# Nanobody edits against an Enterobacterales glyoxalase-related protein

A lysine on one of the target's helices lay among tyrosine, leucine and serine side chains of the starting nanobody. Nearby, a target strand paired with the nanobody's backbone. The target was a glyoxalase-related protein domain-containing protein from Enterobacterales, possibly a single domain of it.

Target sequence: MSHTENNDNLLCTRIEALKLTAVQDSIKQVITGFVVEGQLDITQLKLHAHLLRKKLQAEGTTLKTTHAQELVACKHGFRNWQAAIVGLKP

Starting nanobody: EVQLVESGGGVVQPGGSLRLSCAASGFTISDYVMYWYRQAAGIERELIATILSEIFKAYVDSVKGRFTISRDNSENTMYLQMNSLRAEDTGLYYCAREKSPGSLDSYWGQGTLVTVSS

Predicted starting complex, target first:
Amino acid sequence: MSHTENNDNLLCTRIEALKLTAVQDSIKQVITGFVVEGQLDITQLKLHAHLLRKKLQAEGTTLKTTHAQELVACKHGFRNWQAAIVGLKP
Amino acid sequence: EVQLVESGGGVVQPGGSLRLSCAASGFTISDYVMYWYRQAAGIERELIATILSEIFKAYVDSVKGRFTISRDNSENTMYLQMNSLRAEDTGLYYCAREKSPGSLDSYWGQGTLVTVSS
């Protein structure tokens, strides 16, 4: 299983766990629609989560900050937001 | 008072280039996340580029590799360099600043029109 497929599995599992299956296609399209440059740190994940929320809100879907952070963590290969915080600590 | 003034729009042929400017006043541009949006006729505004710092920039797939967001802190100005322009890039281009860190709301400029037409 490639790293991309593993991250997709994490993302789908988290979408189901957060009970967001009804907007799963929108989440997947939006979360992958940005190409982020630079070295990964927690500030970049927060920005990615912010962008996810901003784009979804423009499409009529309101997403909580905490849910957006969990989804972005999974997109980047972390099991959850807390794992991302620990794994990206300077 | 926060003000954002876009300039640099115009008419250009496909394959051409334009450089948009966003002159900021009332705040220090490097302290905030800044955005470029575009709006084609009959479509909602689309976020296309974001700059947090010199090492963190984000683009939608449709402009990645063709557009470059940057800023000049000494001029308090953000730029969008647009290369290899296509007809689908036609629209009104806005710069924006988040109202506060983490806010979904933005301060907006007035927009500058880009027309890509043969």

Every structure and binding effect described here came from computational prediction, and none was measured. Residues are numbered sequentially along each chain, without an antibody scheme. Each step edited the parent sequence, meaning the best design up to that point.

## Step 1: Y59F

Binder Y59, in CDR2, made a backbone hydrogen bond with target V35 and rested against target E37. The Y59F variant's estimated affinity was close to that of the parent sequence, which was retained. F59 kept both contacts, suggesting that the hydroxyl contributed little.

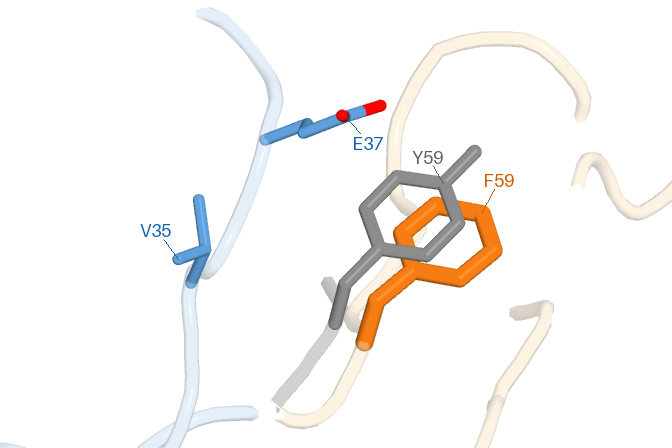
Y59F beside target V35 and E37, with the old side chain gray, the new one orange and target residues blue. Each close-up shows one of several predicted models, with close polar atoms joined by dashes; the discussion ignores those that don't recur across predictions.

## Step 2: E98D

Binder E98, in CDR3, only grazed target H50. The E98D variant was predicted to bind far more tightly and became the parent sequence. D98 formed a hydrogen bond to target H50 and a salt bridge with target K54. The shorter side chain probably placed the same negative charge where both could reach it.

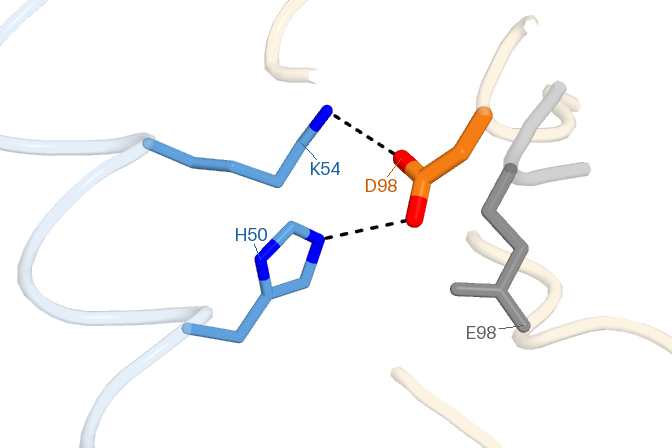
E98D with target H50 and K54.

## Step 3: D98H

Histidine replaced binder D98, the partner of target H50 and K54. With D98H, the modeled grip was far worse, and aspartate stayed. The variant could not be placed reliably, so its contacts were unknown, but loss of the negative charge was a plausible cause.

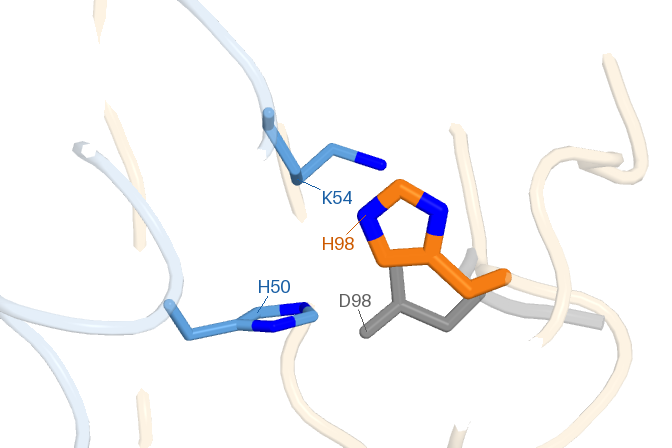
D98H laid onto the earlier design's pose, with target H50 and K54.

## Step 4: I55N

Binder I55, in CDR2, lay at the fringe of target E37 and G38. In the model, I55N appeared to leave binding essentially unaffected and was not kept. N55 was equally peripheral, which may explain why added polarity mattered little.

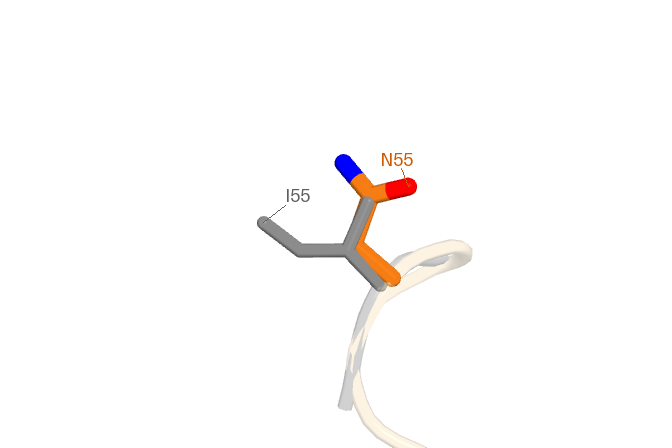
I55N, with no target residue near enough to draw.

## Step 5: Y59V

Valine replaced binder Y59, which lay along target V35 and E37. When Y59V was introduced, predicted binding declined, and the edit was dropped. V59 had no stable target contact, and binder K57 lost its backbone bond to target E37. Binder F56 also shifted from target D41 and T43 to target L47. An aromatic ring at 59 may have helped keep the strands paired.

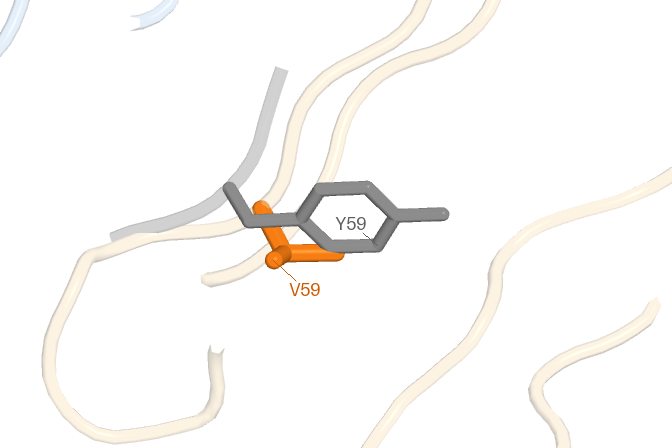
Y59V, with the old binder laid onto the new pose and no target residue near enough to draw.

## Step 6: L104H

Binder L104, in CDR3, leaned on target R53, K54 and Q57. Here L104H lowered predicted binding sharply and was discarded. No dependable pose emerged. Leucine probably suited the aliphatic stems of those long polar residues better than a polar ring did.

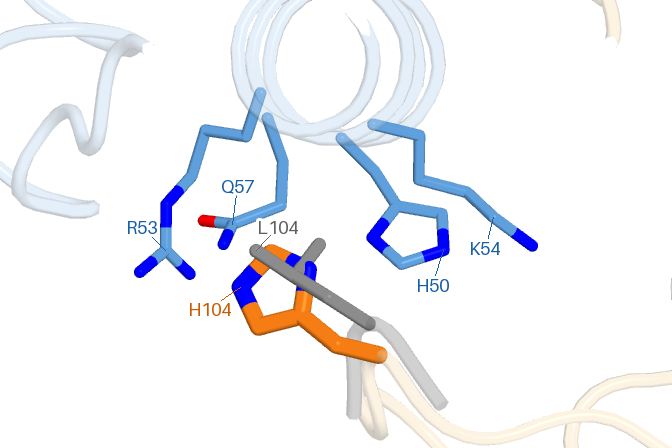
L104H with target H50, R53, K54 and Q57.

## Step 7: D98N

Binder D98, bonded to target H50 and K54, became its neutral amide counterpart. The D98N variant's affinity was estimated to be far below that of the parent sequence, which stood. Its placement was uncertain. Because asparagine is nearly the same size as aspartate, the result pointed to a need for charge.

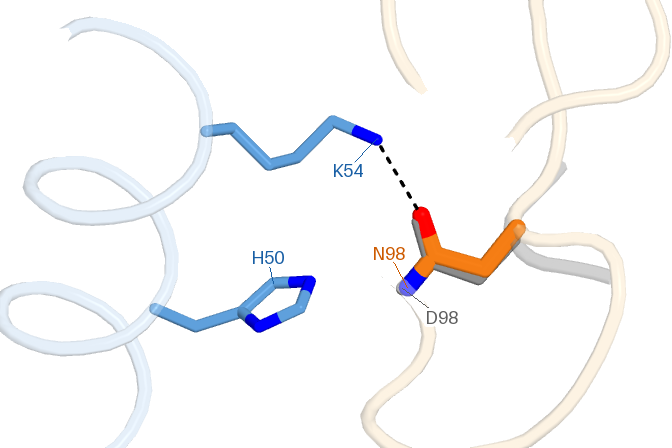
D98N with target H50 and K54.

## Step 8: I55T

Threonine replaced binder I55, which brushed target E37 and G38. The I55T variant was expected to bind about as well as the parent sequence and was not adopted. T55 made the same marginal approach, consistent with a position that contributed little.

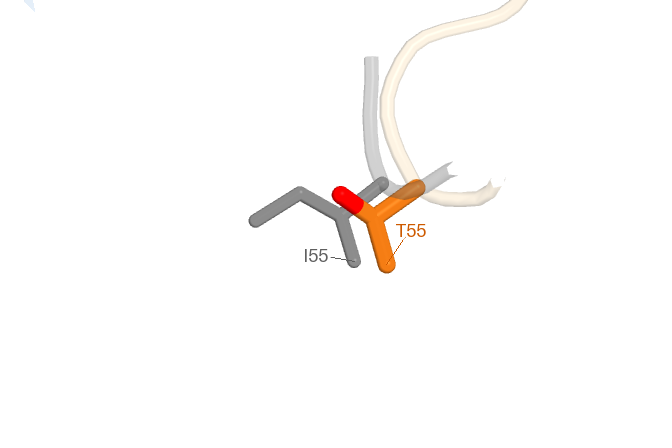
I55T, with no target residue close enough to show.

## Step 9: Y59W

A larger ring replaced binder Y59 beside target V35 and E37. With Y59W, the computed grip was about the same, and tyrosine stayed. W59 kept the backbone bond to V35 but no longer rested on E37. Across the variants at 59, aromatic character and strand pairing seemed to matter more than that packing.

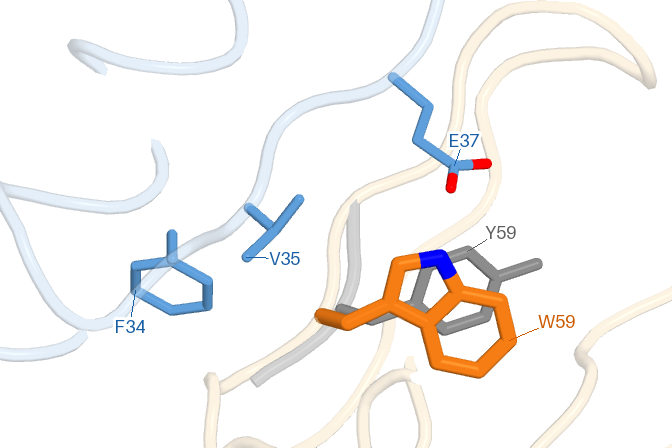
Y59W with target F34, V35 and E37.

## Step 10: D98P

Proline removed the carboxylate that linked binder D98 to target H50 and K54. As modeled, D98P appeared to impair binding severely and was rejected. There was no trustworthy pose to inspect. Besides lacking the charge, proline may have distorted CDR3.

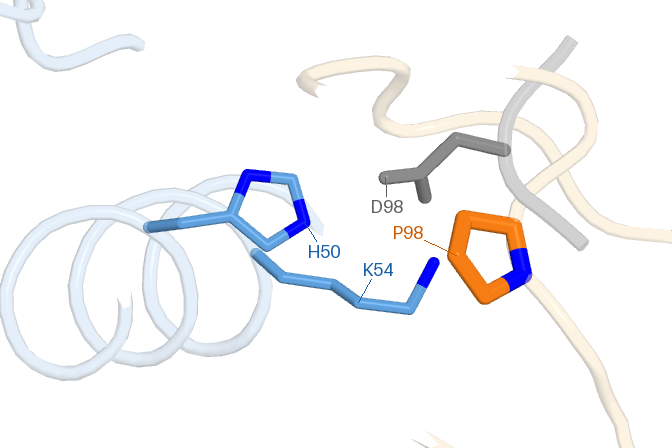
D98P with target H50 and K54.

## Step 11: F56T

In the parent sequence, binder F56 of CDR2 lay against target D41, T43 and Q44. When F56T was introduced, predicted binding improved greatly, and the edit was carried forward alongside E98D. T56 retained only the Q44 contact, so the contacts alone did not explain the gain. A hydrophobic ring may have been poorly suited to this polar patch.

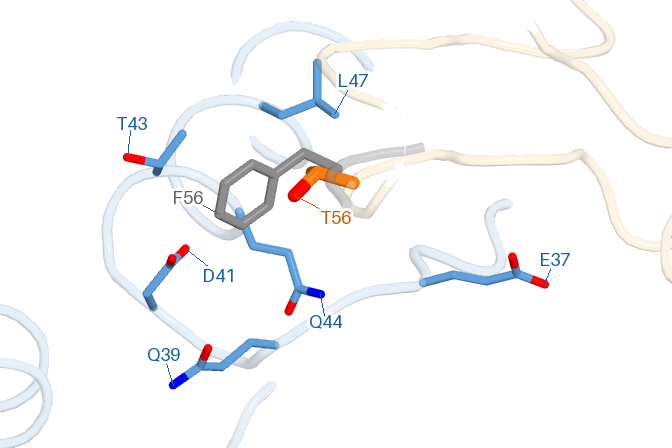
F56T with target E37, Q39, D41, T43, Q44 and L47.

## Step 12: G102S

Binder G102, in CDR3, made only glancing contact with target H50 and R53. Here G102S kept predicted binding roughly steady and was not retained. S102 just skimmed R53, suggesting room for a small side chain but little for it to do.

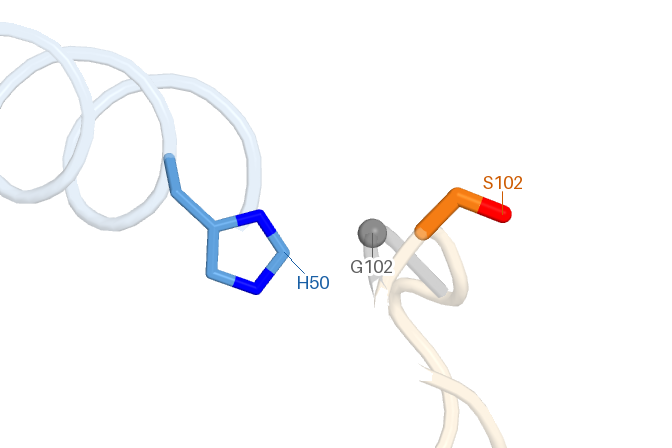
G102S with target H50.

## Step 13: D98E

Binder D98, which engaged target H50 and K54, reverted to glutamate, now with T56 present. The D98E variant's estimated affinity was lower than that of the parent sequence, so aspartate remained. E98 hardly reached H50 and lost the salt bridge. New contacts from binder T56 to target L47 and from binder L104 to target K54 apparently did not compensate. Side-chain length seemed to matter along with charge.

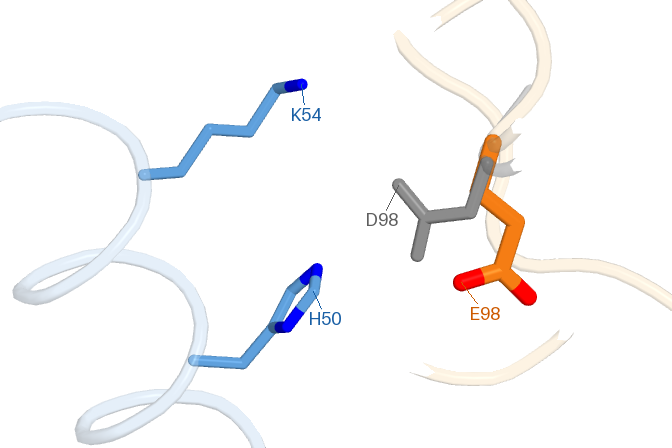
D98E with target H50 and K54.

## Step 14: T56R

Binder T56 sat against target Q44. The T56R variant was predicted to bind about as well as the parent sequence, and threonine stayed. R56 formed a salt bridge with target D41 and touched target T43 and Q44, without a clear net benefit. Since this large residue was tolerated, phenylalanine's drawback was probably its hydrophobicity or rigid shape more than its size.

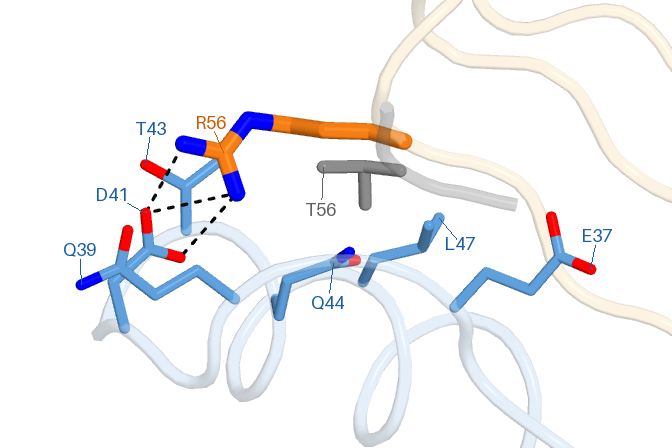
T56R with target E37, Q39, D41, T43, Q44 and L47.

## Step 15: K57Q

Binder K57, in CDR2, shared a backbone hydrogen bond with target E37. With K57Q, the modeled grip was worse, and lysine was kept. The backbone bond survived, leaving the decline unexplained by contacts. Lysine may have supplied a longer-range attraction to the acidic E37.

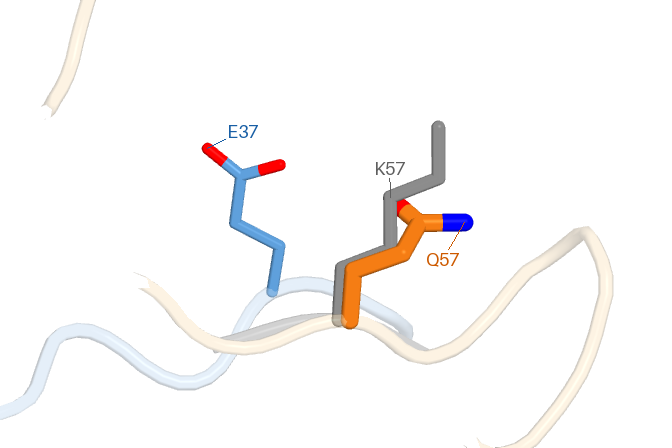
K57Q with target E37.

## Step 16: L52F

Binder L52, in CDR2, rested on target T43. In the model, L52F appeared to impair binding and was set aside. F52 still touched T43, so the contacts gave no clear cause, although the broader ring may have fitted less comfortably.

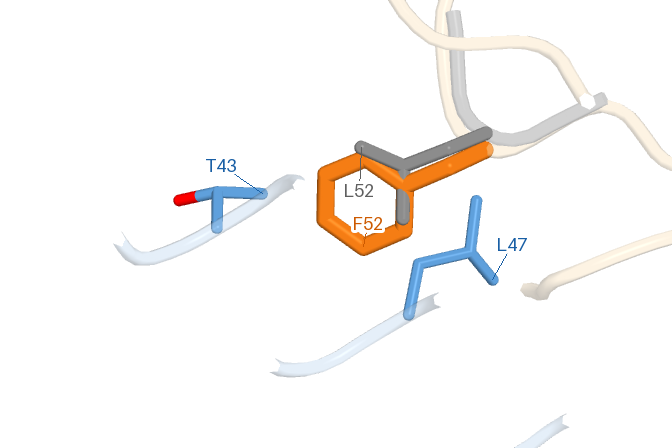
L52F with target T43 and L47.

## Step 17: T50H

Binder T50, in CDR2, nestled against target L47 and L51. When T50H was introduced, predicted binding declined steeply, and the edit was dropped. The new histidine touched only target L47, while binder Y35 lost its hydrogen bond to target H50 and its packing against target K54. Binder V33 and L47 gained contacts with the target leucines, but binder E44 came near the like-charged target E59. The larger polar ring probably displaced the binder on the helix.

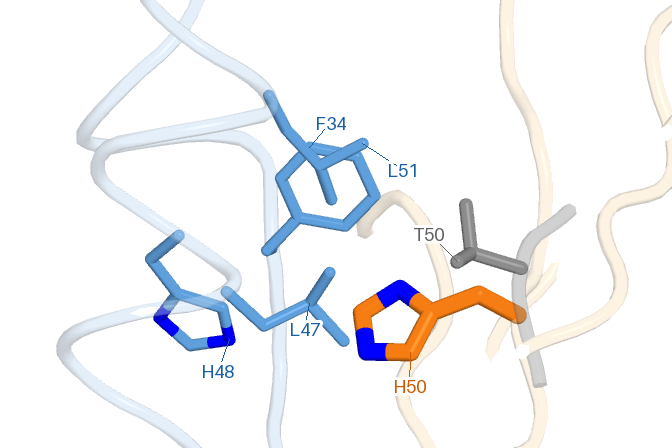
T50H with target F34, L47, H48 and L51.

## Step 18: S106D

Binder S106, in CDR3, hydrogen-bonded to target K54. Here S106D lowered predicted binding, and serine stayed. D106 formed a salt bridge with K54, which by itself would not explain a loss. With binder D98 already paired to that lysine, another carboxylate may have cost more in repulsion and desolvation than it returned.

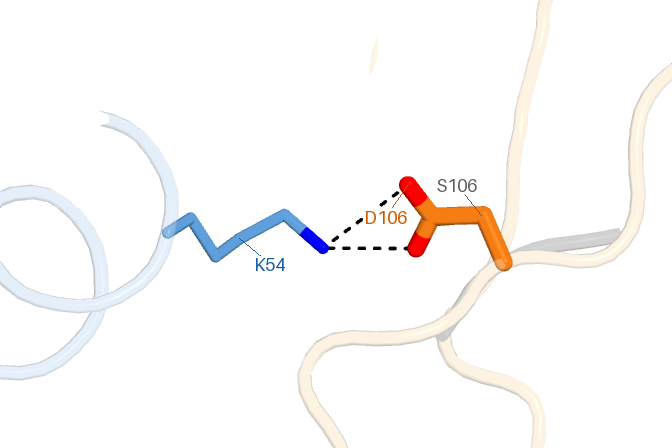
S106D with target K54.

## The final design: E98D and F56T

The best design carried E98D and F56T and was predicted to bind far better than the start. Confidence in its modeled interface was moderate.

Final sequence: EVQLVESGGGVVQPGGSLRLSCAASGFTISDYVMYWYRQAAGIERELIATILSEITKAYVDSVKGRFTISRDNSENTMYLQMNSLRAEDTGLYYCARDKSPGSLDSYWGQGTLVTVSS

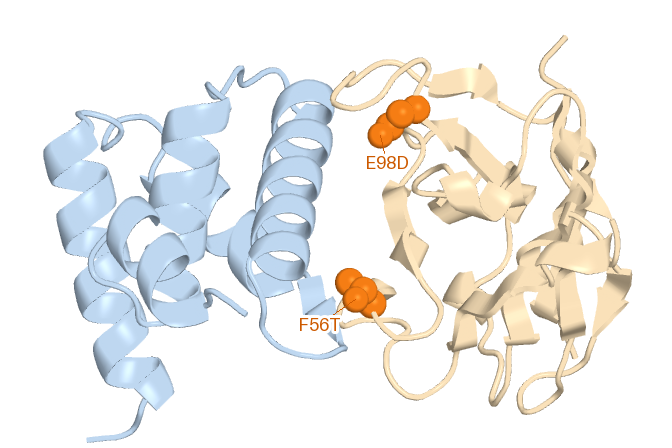
The final complex, with the target pale blue, the binder pale orange and side chains that differ from the start as orange spheres.

## What the predictions favored

At target H50 and K54, the predictions favored aspartate at binder 98, where glutamate was worse and asparagine, histidine and proline were far worse. Nearby, they preferred hydrophobic leucine to histidine at 104 and neutral serine to aspartate at 106. Binder Y35 also engaged this helix but was never edited. Against target T43, L47 and L51, binder T50 and L52 fared better than the bulkier rings tried.

Along target G33 to E37, the interface relied on backbone bonds from binder K57, Y59 and D61, with unedited framework residues packing alongside. The predictions favored lysine over glutamine at 57 and any of tyrosine, phenylalanine or tryptophan at 59. Binder 56 did best with a polar side chain, either threonine or arginine, while 55 and 102 were indifferent to the edits tried.

The choices to avoid in the binder were replacing D98, placing rings at 50, 52, 56 or 104, and using glutamine at 57, valine at 59 or aspartate at 106. A new salt bridge alone was no assurance of better predicted binding.